# Minibinder designs against retinol dehydrogenase 12 from Chlamydomonadales

Target sequence: MAGWLSNVWAAVLNALINTYDILFQTWGMRHLPKHIDNVGDSVDGLTAIVTGPTRLLHANSGEPVVLACRSAQRGEDLRKALLAAAAAVGKPEPSVEVRLLDLASLDSVRRFVAAWEAEKRPLHILVNNAGVFTIGGAAPAPRSETKDGFEMHIGSNHLGHFALTLGLLPSLRRGGSATDPRVRIVNVSSSYHMLARGGLCLADPHLKRPGAYTADIAYSQSKLANVLFTRELRRRLAPSDPALAAGSLVLHPGLVCTGVARDLPAWMRAAYYAIMGRVLLNCMQGARASIYCATSRSAPGEGAATAGYFNSTCRPTNPAPAGQDDAQALWLWRWSVEQASWWQRAQLGPRGGAGR

Starting binder: DDFFKRLDFALALVANPEREDEEDDKLEKQLEKKLKKAADKGDEEEARDWAELIERWKESREEYRERYSPENVEEIIRKYLGL

Computed backbone of the complex, before any changes:
């Protein structure tokens, strides 16, 4: 009974969210700059890492933009596209680097961080953009797990980024300079975080109990986690690093025309793109909020009242009430610490009654 | 091994135990309400799950507070920096 009514209610809320996003992005986008290069500020002299990149950080010349990709081929294809785009408009060749990162593997995150720290490189901008989102076809999408045994959405979208961000935090705190103080941690959420109305699934965050898992719950929870993580991180940084606290931002990119429909049957996929391609943001339009948060000198000050949350038109706004729950943000932080260190404890064995 | 030490260092850099006490109290109240609701419905399995979560959370709360106490935070930072 509760599952049936909950499913109907979730479908209604999903439709309302989609309708609002379509209307809002259609009207609100009229006031944004036409060229993506004009949305934020130049990042010359700043080093950036972008996870799961498509064309989020563009070909502005400057210090390296590091594309942290699960696929070397896709990363190299994007690097070549960025170089070609700069050449086509006569801009200097950008510095673009590809590195492998699988956010579904804490060991991959560990290796990425270790290599970065061994090079003693500065880091100014971290964009946590990668995300898993599954649309069910005619049958419900099945639950899957990361290499660490985590539910795939919270494992990749949140826990992988949590581990990456904390592993790189020493580099980020060394990043500022006298001439350009910008330091940024940008987390990409979704308007779908609003579907997690009761907050995080505290009793079963991995959705292992029979009947607990749907792709919608798993995705919505993971995107709420992006909001709550940013909220808690800002509060923890504020006493000792107010610049990085203010530069720790979270956004929703709007409804973007991406590969999310690729798992549908071919006829459904064709219908989806024929209809939704007219109303969804293309990848460049969907990147605007991320670029603004990552590069704009104004965004940290503007985001103070909303704990760093921005909408698809680059404006600060409040997330859903569940995304403002300080107690669940604290719980998420501690739970994430426990999850990120679990395999290390198992390898070393328990120390005098240490708990989970 | 170096990752765990790096994680420990990052967590020590951002520790704030005094602020956390107020929010711990709020979360405990939220969890207690969920346990009571499950017990009032007679859902023994759900009530057991919440009771286990609350106990595990209390243990984790104590372990976290001990590990990131002001004196331990200072030691974690000093050891990592080689001071």

All structures and binding outcomes here were computed, and none were measured.

## Contacts along helices 1, 2 and 3

The first design combined A10S and D49E. The binder's Ala10, in helix 1, rested against the target's Leu166 and Leu169, while Asp49, in helix 3, formed a salt bridge with the target's Arg209. Together the replacements made little difference to predicted binding, and the starting binder remained the parent. Ser10 kept the leucine contacts and added a hydrogen bond to the Leu166 backbone, and Glu49 kept the bridge. Both probably resembled the originals enough to do the same jobs.

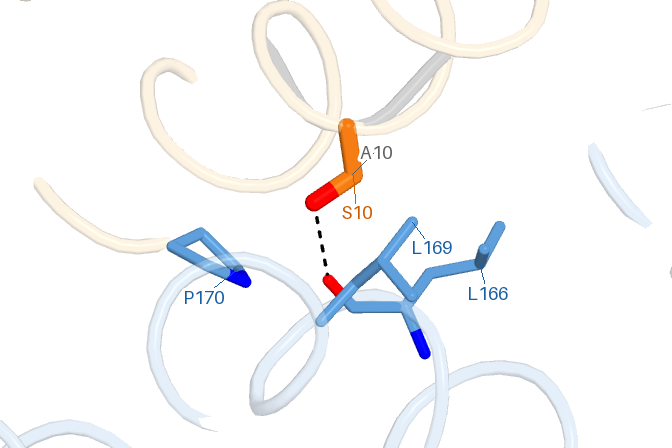
A10S beside the target's Leu166, Leu169 and Pro170, with the old side chain gray, the new one orange and target residues blue. Only one of the repeated predictions is pictured each time, with dashes for its possible hydrogen bonds; the discussion ignores those that don't recur across predictions.

R56V replaced a helix 3 arginine that had no consistent contact with the target. The variant's predicted affinity was lower than the parent's. Val56 made no lasting contact either, so the interface did not explain the decline. Valine branches close to the backbone and tends to suit helices poorly, which may have mattered.

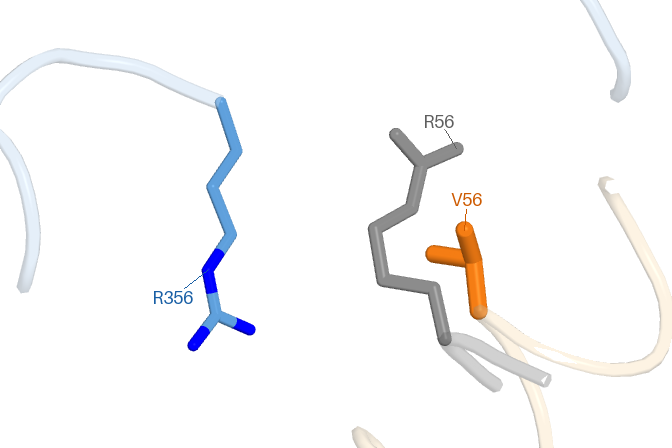
R56V, shown with the target's Arg356.

R6S and L11V were made together in helix 1. The binder's Arg6 had lain against the target's Val113, Glu117 and Gly167, and Leu11 against its Leu166, Trp333 and Val337. The pair was predicted to make the binder bind far worse. Ser6 only grazed Leu166 and Gly167, and Val11 retained just Val337. Shortening both side chains presumably left too much surface uncovered, although this design could not apportion the loss.

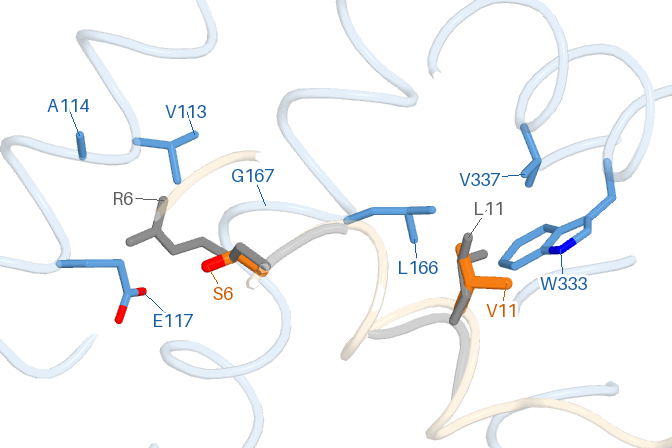
R6S and L11V among the target's Val113, Glu117, Leu166, Gly167, Trp333 and Val337.

F3R changed a phenylalanine near the start of helix 1 that contacted the target's Arg110 and Ala163. With it in place, modelled binding was weaker than for the parent. Arg3 stayed against Arg110 but lost Ala163. Exchanging a nonpolar ring for a positive charge beside another arginine was a plausible cause.

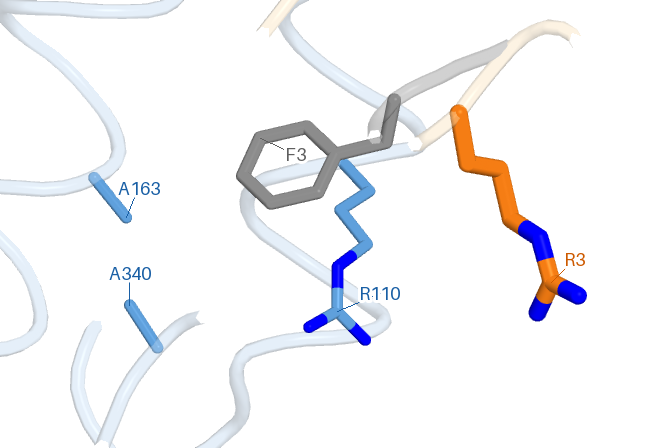
F3R near the target's Arg110, Ala163 and Ala340.

D24E and K26I both lay in helix 2, where Asp24 formed a salt bridge with the target's Arg334 and Lys26 brushed its Ala327. Carrying both, the binder was expected to bind much like the parent, and neither was kept. Glu24 preserved the bridge and reached the target's Leu330, while Ile26 remained marginal. The binder's Tyr64 lost its contacts with the target's Trp333, so small gains and losses may have cancelled.

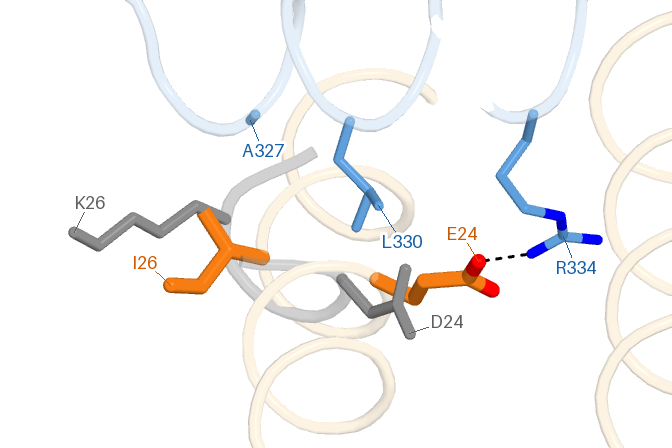
D24E and K26I with the target's Ala327, Leu330 and Arg334.

F9W enlarged a helix 1 ring that sat against the target's Pro170. Grafting it onto the parent loosened the predicted grip. Trp9 still met only Pro170, and the binder's Phe4, Arg6 and Tyr64 each gave up some contact, though Asp1 and Phe3 gained some. The extra bulk may have nudged the binder without finding more surface to cover.

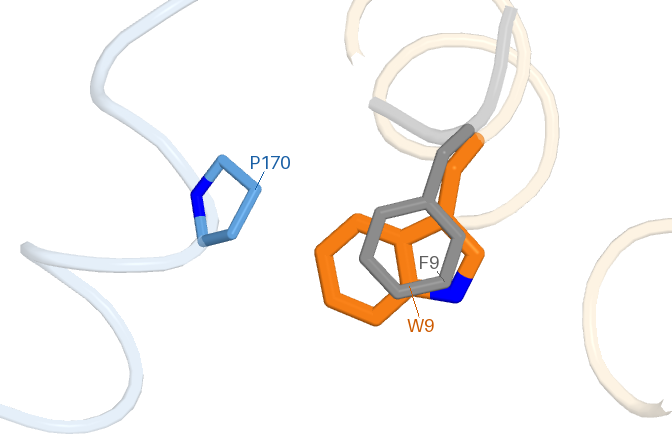
F9W next to the target's Pro170.

## Helix 3 and the edges of the interface

L53F replaced a helix 3 leucine that touched Leu202 in a target loop. It improved predicted binding, and this design became the parent. Phe53 kept Leu202 and also reached the target's Ala203 and Trp331. The broader ring probably filled a hydrophobic space between the loop and the neighboring target helix that leucine had only partly occupied.

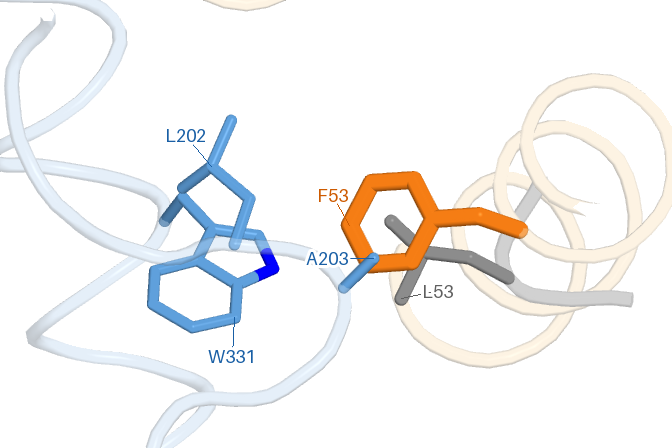
L53F with the target's Leu202, Ala203 and Trp331.

E59L and Y68Q altered helix 3 residues, neither of which regularly touched the target. This variant's computed affinity was far below the parent's. The new side chains made no regular contact either. The binder's Asp1 lost a salt bridge with the target's Arg110, and Tyr64 lost its packing against the target's Trp333, but this hardly accounted for so large a drop. An effect on the binder's own structure was possible.

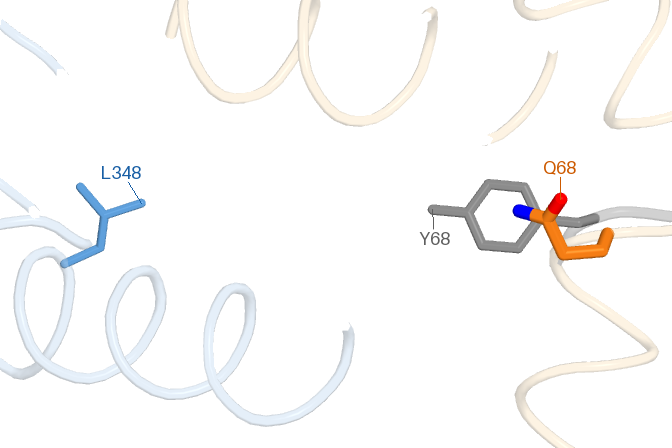
Y68Q, shown with the target's Leu348.

F4N and L13Y were paired in helix 1. The binder's Phe4 had covered the target's Ser341, Trp343 and Gln344, while Leu13 leaned on its Arg173 and hydrogen-bonded to it through the backbone. The replacements were predicted to make the binder bind worse. Asn4 retained only Trp343, whereas Tyr13 hydrogen-bonded to the target's Arg173 and Asp241 and touched Ser240. These exposed polar contacts may not have repaid the loss of the ring at position 4, but neither replacement was tested alone.

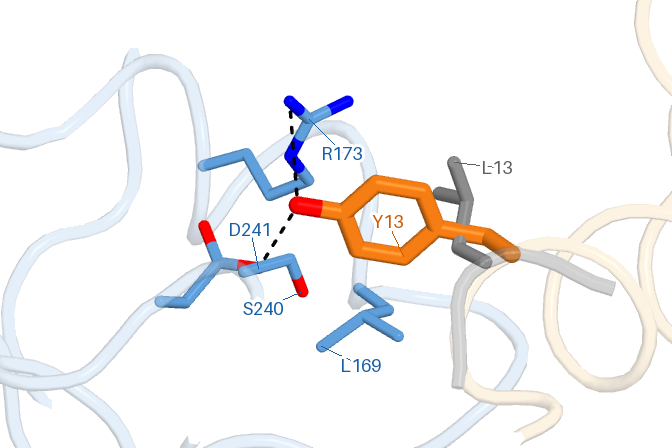
L13Y near the target's Leu169, Arg173, Ser240 and Asp241.

W57F shrank a helix 3 tryptophan that only skimmed the target's Trp331. With this replacement, binding was predicted to be weaker than for the parent. Phe57 made fuller contact with Trp331, yet in helix 2 the binder's Glu20, Glu23 and Gln30 lost contacts with the target's Arg334, Leu330 and Asp325, respectively. The larger ring may have helped hold helix 2 in position.

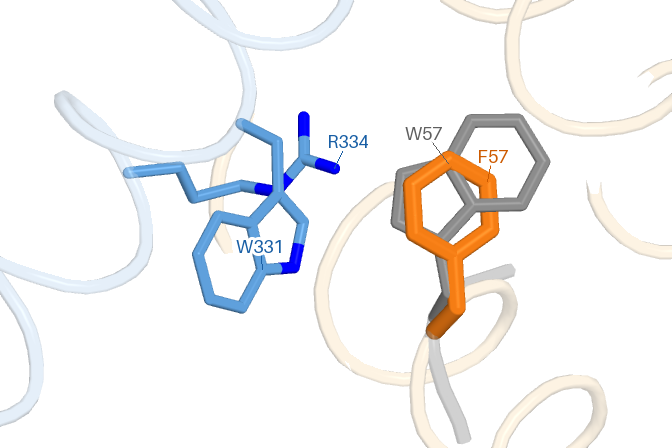
W57F beside the target's Trp331 and Arg334.

## Helix 2 and nearby surfaces

L31F changed a helix 2 leucine at the fringe of the target's Leu202. Carrying it, the binder was modelled to bind like the parent, which was retained. Phe31 did settle against Leu202, but the binder's Phe53 already covered that residue, perhaps leaving little to gain.

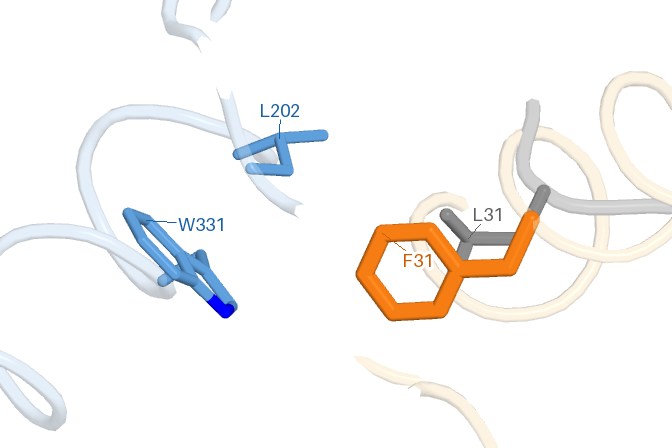
L31F with the target's Leu202 and Trp331.

The next design joined E23Y to R56L. The binder's Glu23 formed a salt bridge with the target's Arg235 and touched its Asp326, Ala327 and Leu330, with its charge close to the like charge of Asp326. Arg56 had no stable target contact. Adding the pair tightened the predicted grip, and both passed into the new parent.

Tyr23 lay across Arg235, Asp326 and Leu330, and the backbone of the binder's Glu18 gained a hydrogen bond to Arg235. A neutral ring plausibly suited this mixed surface by relieving repulsion while covering nonpolar atoms. Leu56 stayed off the target, but leucine favors helices more than the valine tried earlier. The credit could not be divided between the replacements.

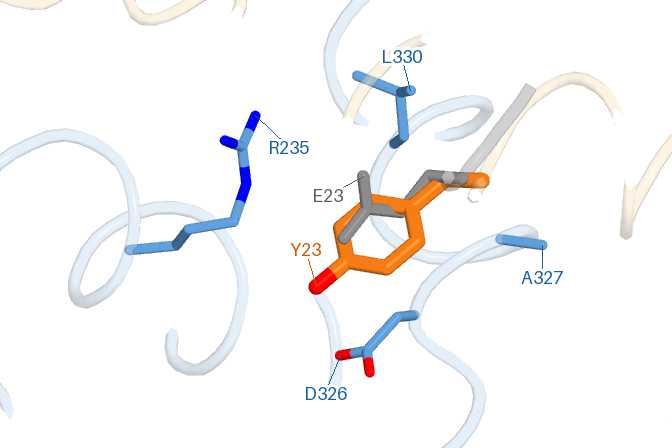
E23Y among the target's Arg235, Asp326, Ala327 and Leu330.

D24W and D49Y exchanged acids for aromatics. The binder's Asp24 bridged to the target's Arg334, while Asp49 had no persistent contact in this parent. The combination severely impaired predicted binding. The pose shifted, with Trp24 against the target's Leu330 and Arg334, and Tyr49 touching its Leu202 and hydrogen-bonding to Gln328 and the Gly198 backbone. Neither position 24 nor the binder's Glu20 formed a salt bridge with Arg334 any longer. Lost charge pairing and added bulk probably outweighed the new contacts.

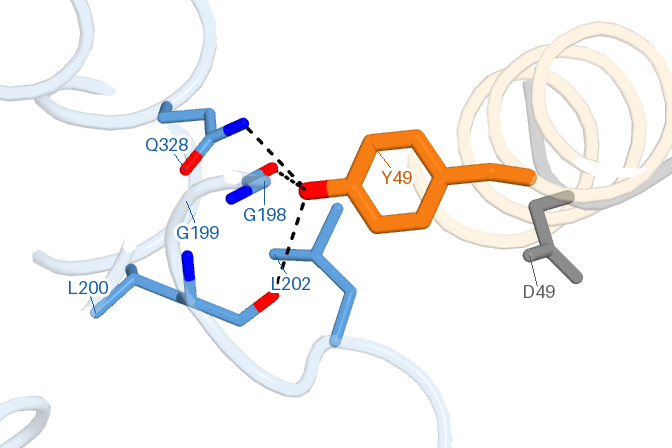
D49Y near the target's Gly198, Leu202 and Gln328, with the old binder laid onto the new pose.

## The patch around the target's Trp333 and Val337

L11F enlarged the helix 1 leucine that met the target's Leu166, Trp333 and Val337. The variant's predicted affinity was about the same as the parent's, and it was not adopted. Phe11 gained the target's Phe162 and lost Trp333, apparently an even trade of hydrophobic contacts.

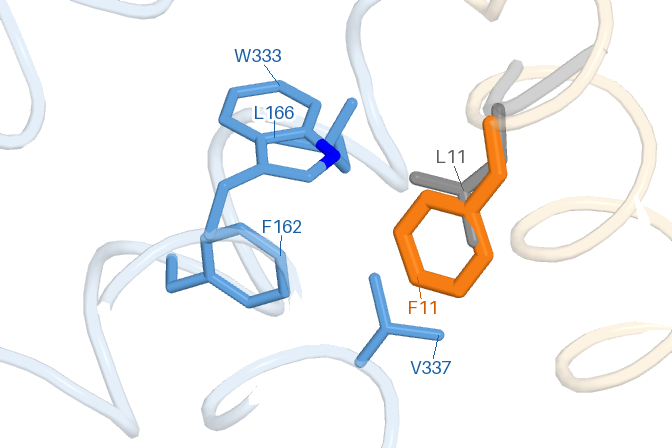
L11F with the target's Phe162, Leu166, Trp333 and Val337.

L11V was then paired with Y64W. Leu11 had the same contacts as before, and Tyr64, in helix 3, hydrogen-bonded to the target's Arg236 and Trp333 while resting against Trp333, Arg334 and Val337. The pair was predicted to leave binding essentially unchanged, so the parent stood. Val11 again touched only Val337, and Trp64 kept the packing without the hydrogen bonds. Either the larger ring compensated, or valine was tolerable and R6S had caused much of the earlier loss.

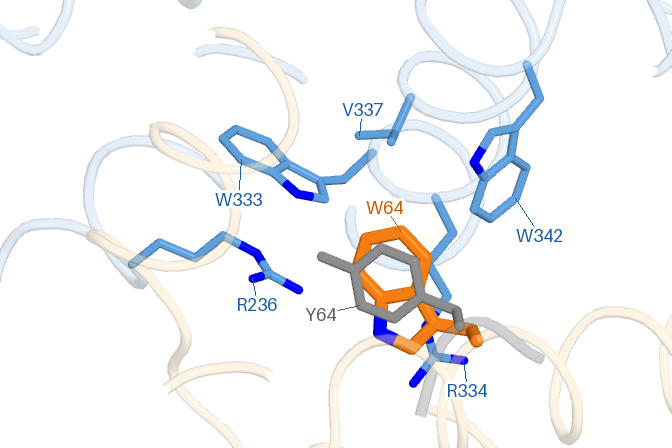
Y64W among the target's Arg236, Trp333, Arg334, Val337 and Trp342.

## The resulting binder

The best design carried E23Y, L53F and R56L. It was predicted to bind far better than the starting binder, with a confidently modelled interface.

Final binder: DDFFKRLDFALALVANPEREDEYDDKLEKQLEKKLKKAADKGDEEEARDWAEFIELWKESREEYRERYSPENVEEIIRKYLGL

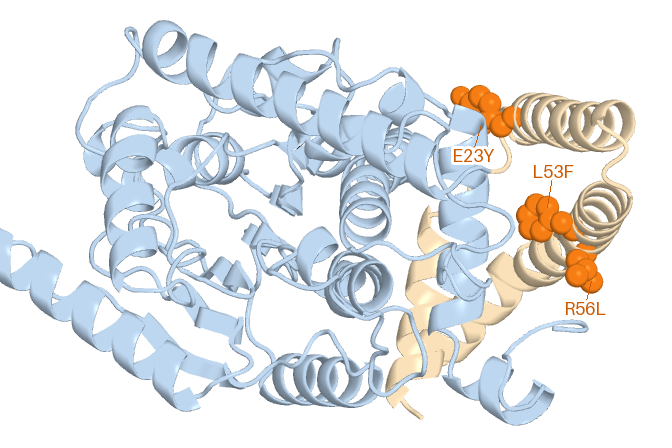
The whole final complex, with the target pale blue, the binder pale orange and side chains that differ from the start as orange spheres.

## What the target wants

The predictions favored a largely hydrophobic face on binder helix 1, with phenylalanines at 3, 4 and 9, a small residue at 10, and nonpolar side chains at 11 and 14 near the target's Trp333. Position 11 appeared flexible about size. The long Arg6, which paired with the target's Glu117 in the final model, seemed worth keeping.

On helix 2, the models favored acids at 20 and 24 facing the target's Arg334, and tyrosine at 23 near its Asp326, at least alongside Leu56. On helix 3, they favored Phe53 between the target's Leu202 and Trp331, tryptophan at 57, and an aromatic at 64 against its Trp333.

The predictions argued against arginine at 3, tryptophan at 9, valine at 56 and phenylalanine at 57. They also disfavored the pairs R6S with L11V, F4N with L13Y, D24W with D49Y, and E59L with Y68Q. Extra contacts alone did not ensure better predicted binding, and even positions with no steady target contact were not safe to change freely.